User: The target is a cytosolic protein from Bacillota, with this sequence: MSLRSTINKHFNNHSETRDKHSDPALQTHYFKTTKDKAMQQLEATFRNMKEAQIIAVSKEHGEISFNYKAGRKVFVIMTIIMVRPYRTAIDISATTESAIPFDLGYSHKLIPKLYDTIKKELDFIGTSAE

The starting design is a 74-residue minibinder: MTDDELINEVVREALERGLSLKEADDYFRAVAREALIEAGGLSEEELDETVNELAFIYMQRYAVAFQAAQEAAQ

Predicted complex (target, then binder):
């Protein structure tokens, strides 16, 4: 990871996962489950988490959105896509309510924490679509 | 048009298009970035920060409206 990329993460209040992200912790995570089961489990998990307030759930689009507040409020969108039988991608985007230069990277730190929570509930396969 | 009225109009348009939450987030960021570039006067860092802040505001309203529209259709 370059110095420029590291600095940009600290000054950017938005983070998204993707398959080929340069930071392995922000690569798309894959789970051995179906889309429907993942959606059901994620909704239950985050409805029972006091820091999370679910705003919208779309089974049609495979999306769950919630505000996460453990200090600063973060808007989270989880996108669930089954790429093949029992291989389901969960992508996460996170946007912090406002930017503060010396408290940067919060969204970058939140995403791995959310994935760690998800791994306790779903069977994690890896960060490659294969 | 006030800022509040503009935000509500943009949200309404995105709902009419049936955008998913992630599609709406991408849309709002693109619209905001284009408008801010046209207005000028922001550094790249200021532009990014402002786009992210606006997207947060837009998405707070969009997600609520999206859920309400789903419930009304059921």
């Amino acid at each position: 990871m370059s110095l420029r990329s590291t600095i940009n993460k600290h000054f950017n209040n938005h983070s998204e996962t993707r398959d080929k992200h340069s930071d392995p912790a922000l690569q798309t995570h894959y789970f051995k489950t179906t889309k429907d089961k993942a959606m059901q489990q994620l909704e239950a998990t985050f409805r029972n988490m006091k820091e999370a307030q679910i705003i919208a759930v779309s089974k049609e689009h495979g999306e769950i959105s919630f505000n996460y507040k453990a200090g600063r409020k973060v808007f989270v969108i989880m996108t669930i896509i089954m790429v093949r039988p029992y291989r389901t991608a969960i992508d996460i985007s996170a946007t912090t309510e406002s930017a503060i230069p010396f408290d940067l990277g919060y969204s970058h730190k939140l995403i791995p924490k959310l994935y760690d929570t998800i791994k306790k509930e779903l069977d994690f396969i890896g960060t490659s679509a294969e | 048009m006030t800022d509040d009225e503009l935000i509500n109009e943009v949200v309404r348009e995105a709902l009419e298009r049936g955008l998913s939450l992630k599609e709406a987030d991408d849309y709002f960021r693109a619209v905001a970035r284009e408008a801010l570039i046209e207005a000028g006067g922001l550094s790249e860092e200021e532009l990014d920060e402002t786009v992210n802040e606006l997207a947060f505001i837009y998405m707070q309203r969009y997600a609520v409206a999206f859920q309400a529209a789903q419930e009304a259709a059921q």

Where do they meet?

Model: The binder lays its second and third helices across the target's strands and nearby loops. Binder Leu21, Phe56, Met59 and Ala63 cover a largely nonpolar patch that includes target Ile55, Phe75 and Ile77. Around it, binder Ser20, Lys22, Arg29, Asn52, Gln60, Gln67 and Gln70 make polar contacts. Every structure and outcome here is computed, and none comes from an experiment.

User: Taking that design as the reference, what does A63V do to the binder?

Model: It comes out far behind in the prediction. Binder Ala63, in the third helix, nestles against target Ile55 and Phe75, whereas the valine variant cannot be placed reliably on the target. The space probably has no room for a branched side chain.

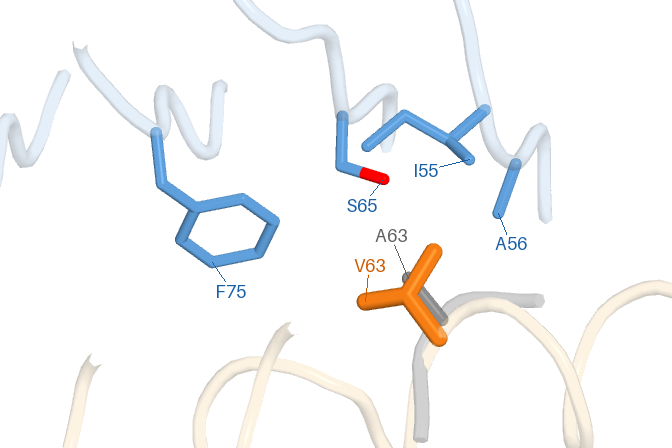
A63V beside target Ile55 and Phe75, with the old side chain gray, the new one orange and target residues blue. The close-ups each come from a single predicted structure, whose polar contacts are dashed; the description keeps to bonds found in a majority of the models.

User: What about L21I, E45Q and F56E together?

Model: The predicted effect is strongly negative. In the reference, binder Leu21 rests on target Ala56, Glu63 and Ile77, binder Glu45 has no steady partner, and binder Phe56 lies against target Lys73, Phe75 and Thr95 through Glu97. The variant's placement is uncertain. Swapping that ring for a carboxylate is a plausible cause, but these substitutions cannot be separated.

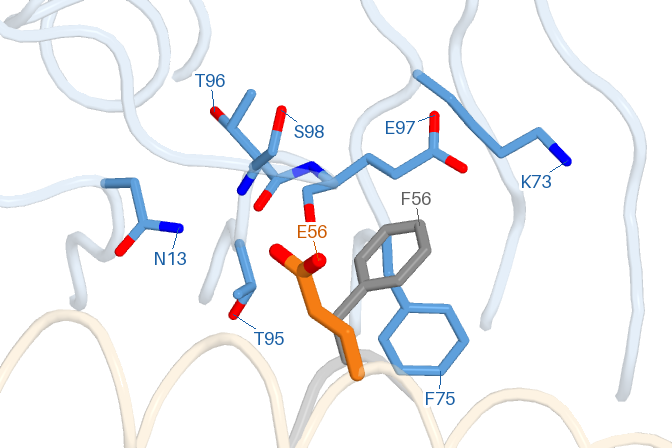
F56E overlaid on the reference pose, near target Lys73, Phe75 and Glu97.

User: And F56H alone?

Model: It is predicted to diminish binding greatly, and no dependable binding mode emerges. Histidine keeps a flat ring but is smaller and more polar, so it probably makes a poor cover for target Phe75 and the aliphatic stretch of Lys73.

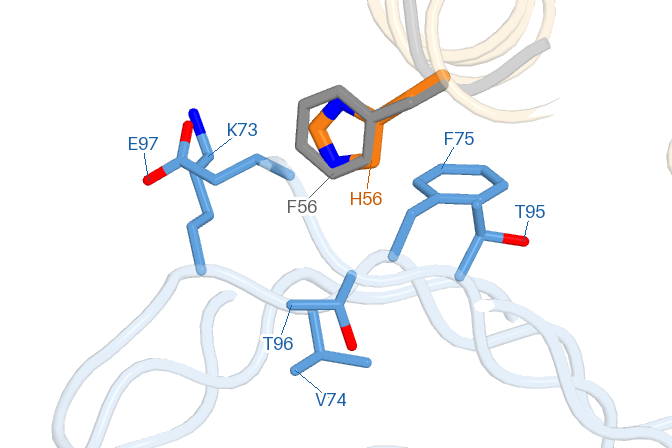
F56H with target Lys73, Phe75 and Thr95.

User: How does L21S fare?

Model: It falls far behind in the prediction, with no trustworthy arrangement on the target. Binder Leu21, at the start of the second helix, offers both nonpolar contact and a backbone hydrogen bond to target Glu63. Serine could still make that bond, so the missing side-chain bulk is the likelier problem.

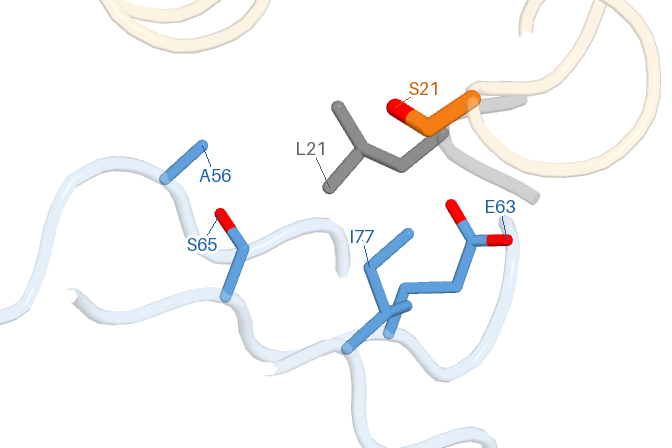
L21S overlaid on the reference pose, near target Ala56, Glu63 and Ile77.

User: Suppose the binder takes R29W, E53I and F56L.

Model: The predicted effect is large and negative. Binder Arg29 hydrogen-bonds to target His14 and Thr95 in the reference, while binder Glu53 only grazes target Glu97. The variant gives up both the arginine and the Phe56 ring, and its position is unresolved. Either loss could matter.

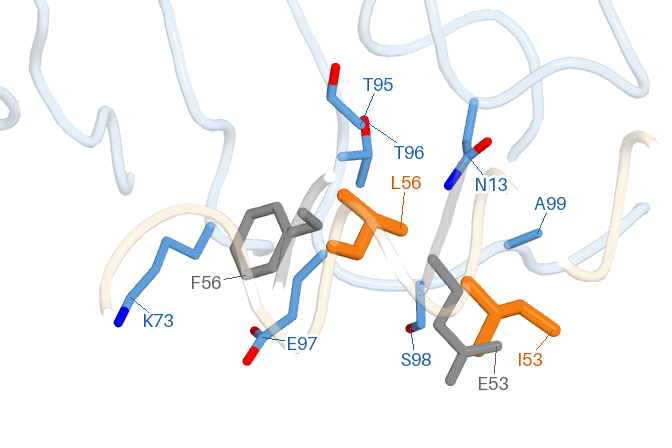
F56L and E53I overlaid on the reference pose, near target Lys73, Thr95 and Glu97.

User: What happens with V64I and Q67L?

Model: This variant comes out behind in the prediction, and its docking is uncertain. In the reference, binder Val64 just brushes target Ile55, while binder Gln67 touches target Ala56 and hydrogen-bonds to the backbone of Val57. A leucine side chain cannot make that bond, which may contribute, though V64I is not ruled out.

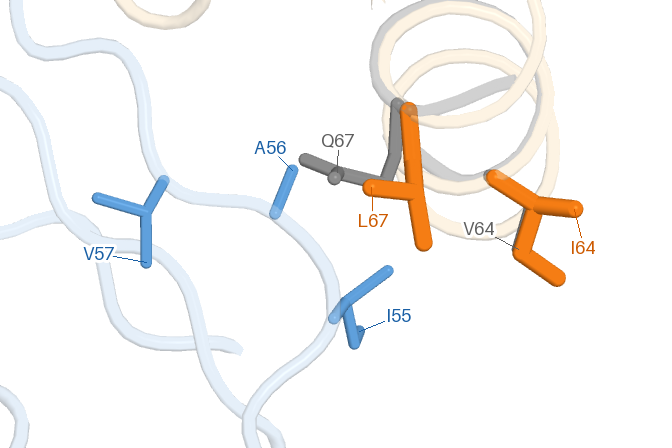
Q67L and V64I with target Ile55, Ala56 and Val57.

User: What do K22Y and Y27F do in the second helix?

Model: Together they are predicted to boost binding, and the variant becomes the reference. Binder Lys22 forms a salt bridge with target Glu16. Tyrosine instead leans on that glutamate and hydrogen-bonds to it, keeping the backbone bond to target Glu63. Binder residue 27 has no steady target contact either way. Elsewhere, binder Phe56 gains target Val74, and binder Asp25 loses target Ile77. This variant alone cannot show which substitution helps.

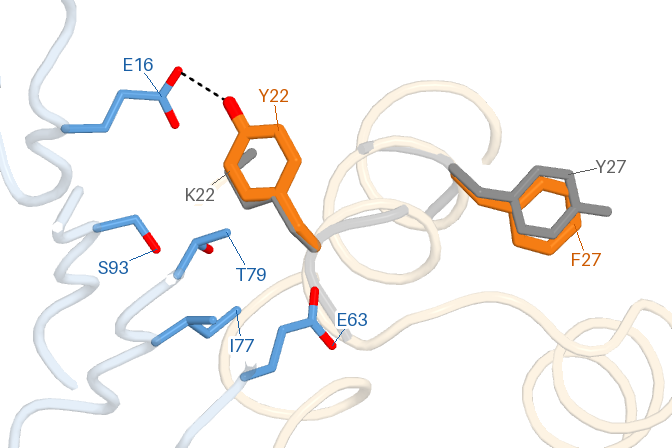
K22Y and Y27F, with target Glu16, Glu63 and Ser93.

User: And adding D4E and T50R?

Model: The predicted effect is positive, so both are carried forward. Neither position, in the first and third helices respectively, holds a lasting contact with the target before or after. Binder Phe66 does pick up target His61, but direct contacts at the substituted sites do not explain the gain.

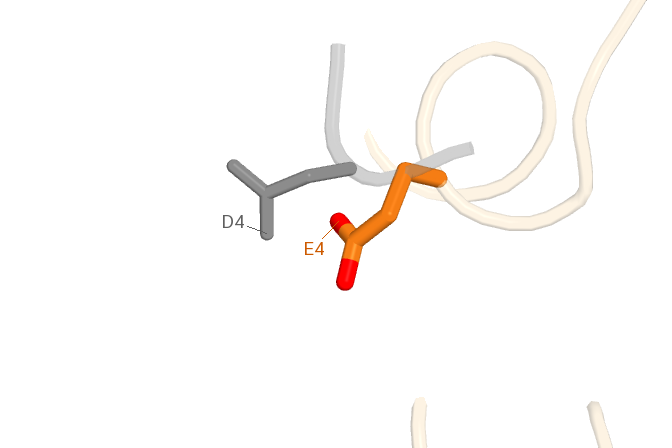
D4E, with no target residue close enough to be drawn.

User: How does Q60N compare with this reference?

Model: It comes out far behind in the prediction. Binder Gln60, in the third helix, hydrogen-bonds to target Asn67, and asparagine does too. The shorter side chain may strain the geometry, but the contacts themselves offer no explanation.

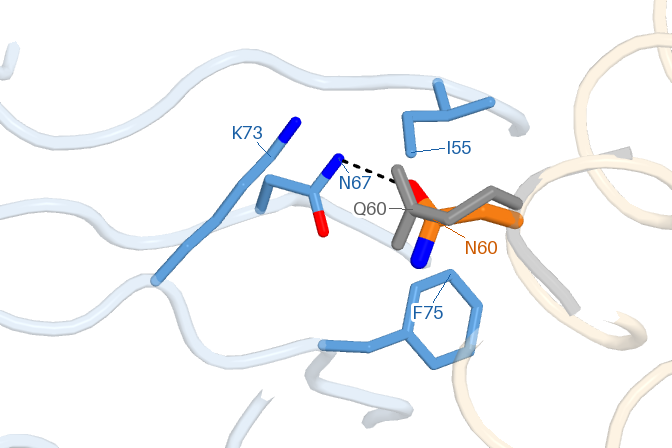
Q60N with target Asn67, Lys73 and Phe75.

User: What about S20E with L21F?

Model: The pair is predicted to diminish binding sharply. Binder Ser20, in the loop before the second helix, hydrogen-bonds to target Glu63. Glutamate stays against target His61 but replaces that bond with neighboring negative charges. Binder Phe21 keeps leucine's contacts and adds target Ala56 and Ser65, yet binder Tyr22 loses target Glu16 and binder Phe56 loses target Val74. Repulsion, a shift caused by the larger ring, or both could be responsible.

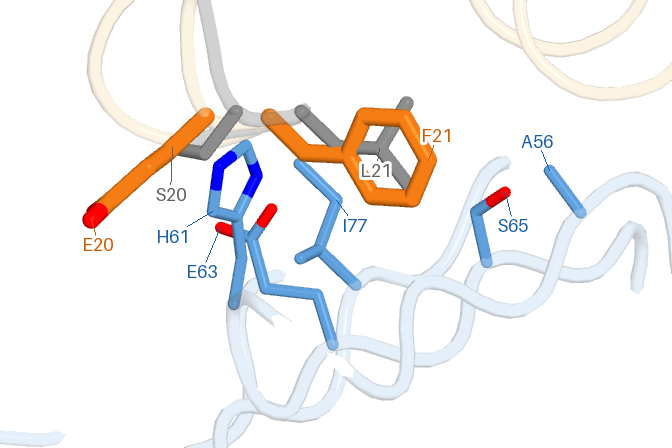
L21F and S20E with target His61, Glu63, Ser65 and Ile77.

User: And E49F with F56Q?

Model: The prediction puts it far behind, without a reliable placement. In the reference, binder Glu49 rests against target Ala99. A new ring there does not appear to make up for a polar amide replacing binder Phe56, although E49F could also be harmful itself.

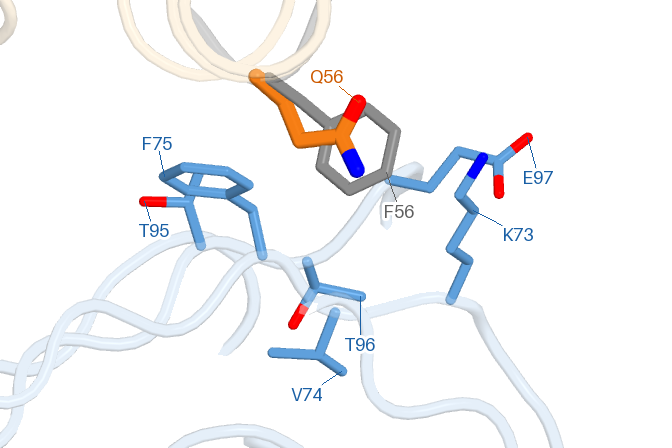
F56Q with target Lys73, Val74, Phe75 and Glu97.

User: What does A63E do?

Model: Its predicted effect is strongly negative, and the complex is no longer well defined. Glutamate would push bulk and charge into the spot where binder Ala63 meets target Ile55 and Phe75. Since nonpolar valine also fares badly, limited space is the simplest shared explanation.

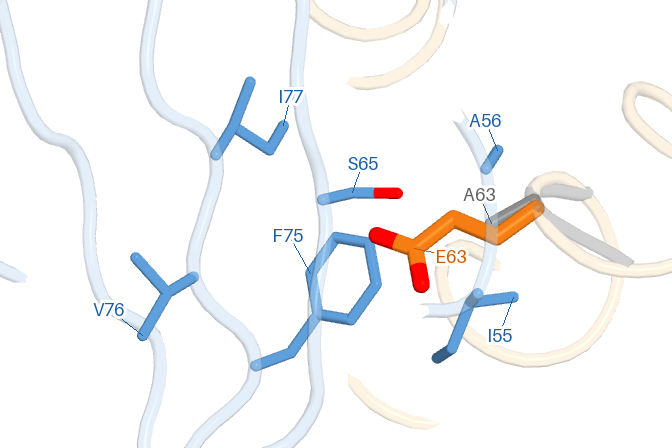
A63E overlaid on the reference pose, near target Ile55, Ser65 and Phe75.

User: How about E45K and F56M?

Model: This variant trails by a wide margin in the prediction. Binder Lys45 makes glancing contact with target Phe11, where glutamate has no steady partner. Binder Met56 retains target Lys73, Phe75, Thr95 and Glu97 but loses Val74 and Thr96. A flexible chain seems to cover this surface less fully than a ring, though the charge reversal may contribute.

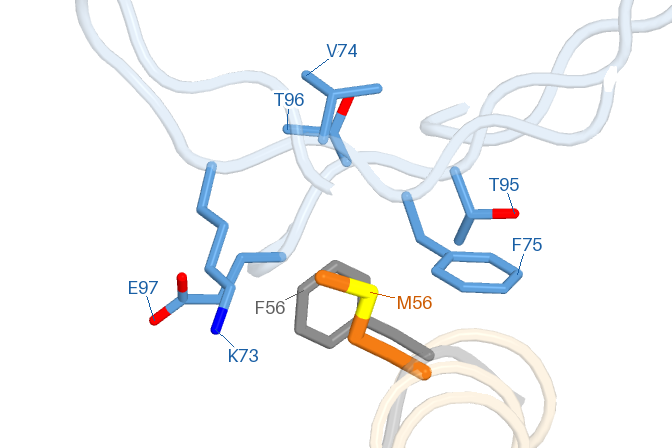
F56M with target Val74, Phe75 and Thr96.

User: What if Y22K restores the starting residue?

Model: It comes out ahead in the prediction and becomes the reference. The salt bridge to target Glu16 replaces tyrosine's hydrogen bond and ring contact, while the backbone bond to target Glu63 persists. A positive charge plausibly suits this spot, where binder Asp25 and Asp26 also lie near Glu16. The earlier gain may therefore owe more to Y27F, though the background has since changed.

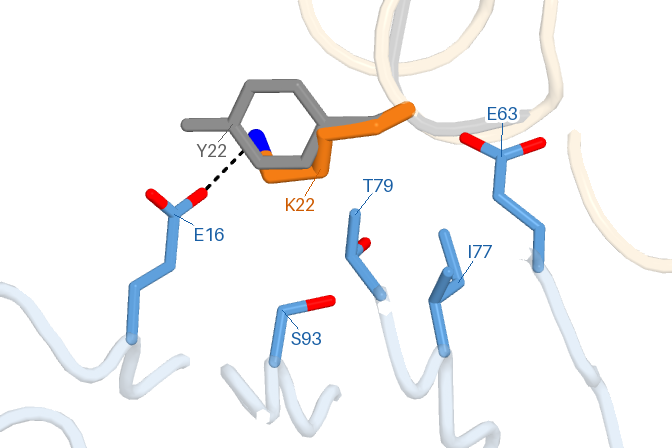
Y22K with target Glu16, Glu63 and Ser93.

User: With lysine back, what does Q60N do?

Model: It is again predicted to diminish binding, plainly but less severely. The hydrogen bond to target Asn67 is present with either residue. Losing in both backgrounds suggests that glutamine's extra reach matters.

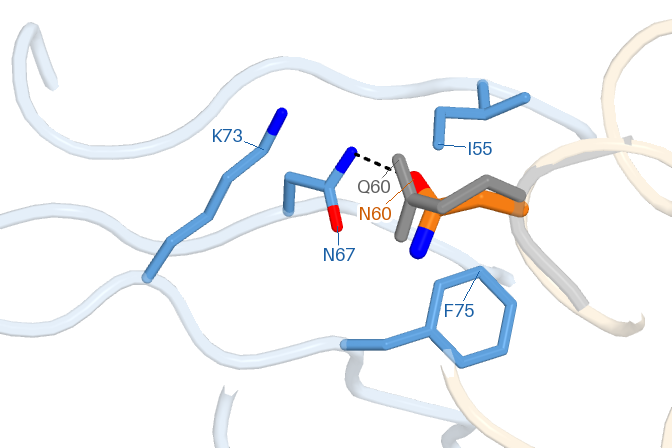
Q60N with target Ile55, Asn67 and Phe75.

User: What about E9S, Y58F and V64T?

Model: The variant comes out far ahead in the prediction and takes over as the reference. Binder positions 9 and 58 have no steady target contact before or after, and binder Thr64 skims target Ile55 just as valine does. The contacts do not account for the gain. An effect on the binder's own fold is possible, and no single substitution can be credited.

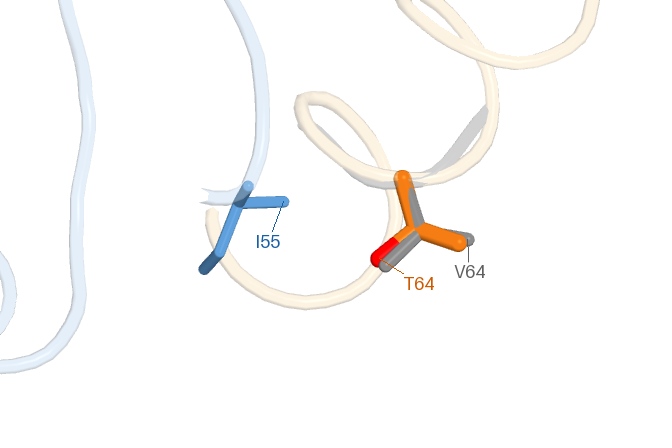
V64T beside target Ile55.

User: And E45K, Q60L and A63R?

Model: The predicted effect is heavily negative, with no convincing position on the target. Binder Glu45 has no steady contact to lose, but Q60L removes the amide that bonds to target Asn67, and A63R puts a long, charged side chain against target Ile55 and Phe75. Crowding would fit the other results at position 63, though it is not isolated here.

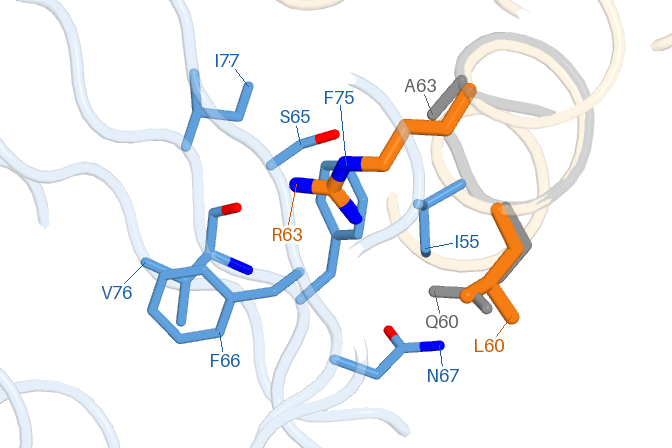
A63R and Q60L overlaid on the reference pose, near target Ile55, Asn67 and Phe75.

User: Which design is best overall?

Model: The one carrying D4E, E9S, Y27F, T50R, Y58F and V64T: MTDEELINSVVREALERGLSLKEADDFFRAVAREALIEAGGLSEEELDERVNELAFIFMQRYATAFQAAQEAAQ

It comes out far ahead of the start in the prediction, with a confidently modelled interface. All of these substitutions lie outside the main contacts or at their fringe.

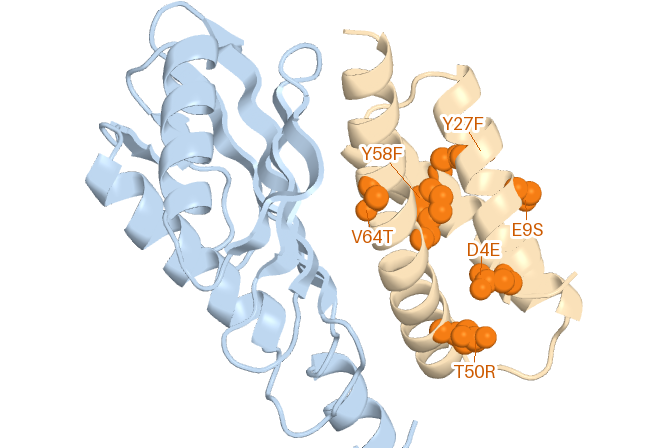
The final complex, with the target pale blue, the binder pale orange and side chains that differ from the start as orange spheres.

User: So what does this target want from a binder?

Model: The predictions favor a closely fitted nonpolar center: phenylalanine at binder position 56 across target Lys73 to Phe75 and Thr95 to Glu97, a small alanine at 63 against target Ile55 and Phe75, and leucine at 21 beside target Ile77.

Around it, they favor lysine over tyrosine at binder position 22, facing target Glu16, and glutamine over asparagine at 60, reaching target Asn67. Binder Ser20, Arg29 and Gln67 keep their hydrogen bonds in the best design, but are changed only in combinations, so their individual importance is less certain. Binder Asn52, Met59, Phe66 and Gln70 also contact the target and remain untested.

The predictions argue against enlarging binder position 63, replacing the ring at 56, putting a small polar residue at 21, shortening 60 and, more tentatively, placing an acid at 20 next to target Glu63. They favor preserving these contacts while varying the positions around and behind them.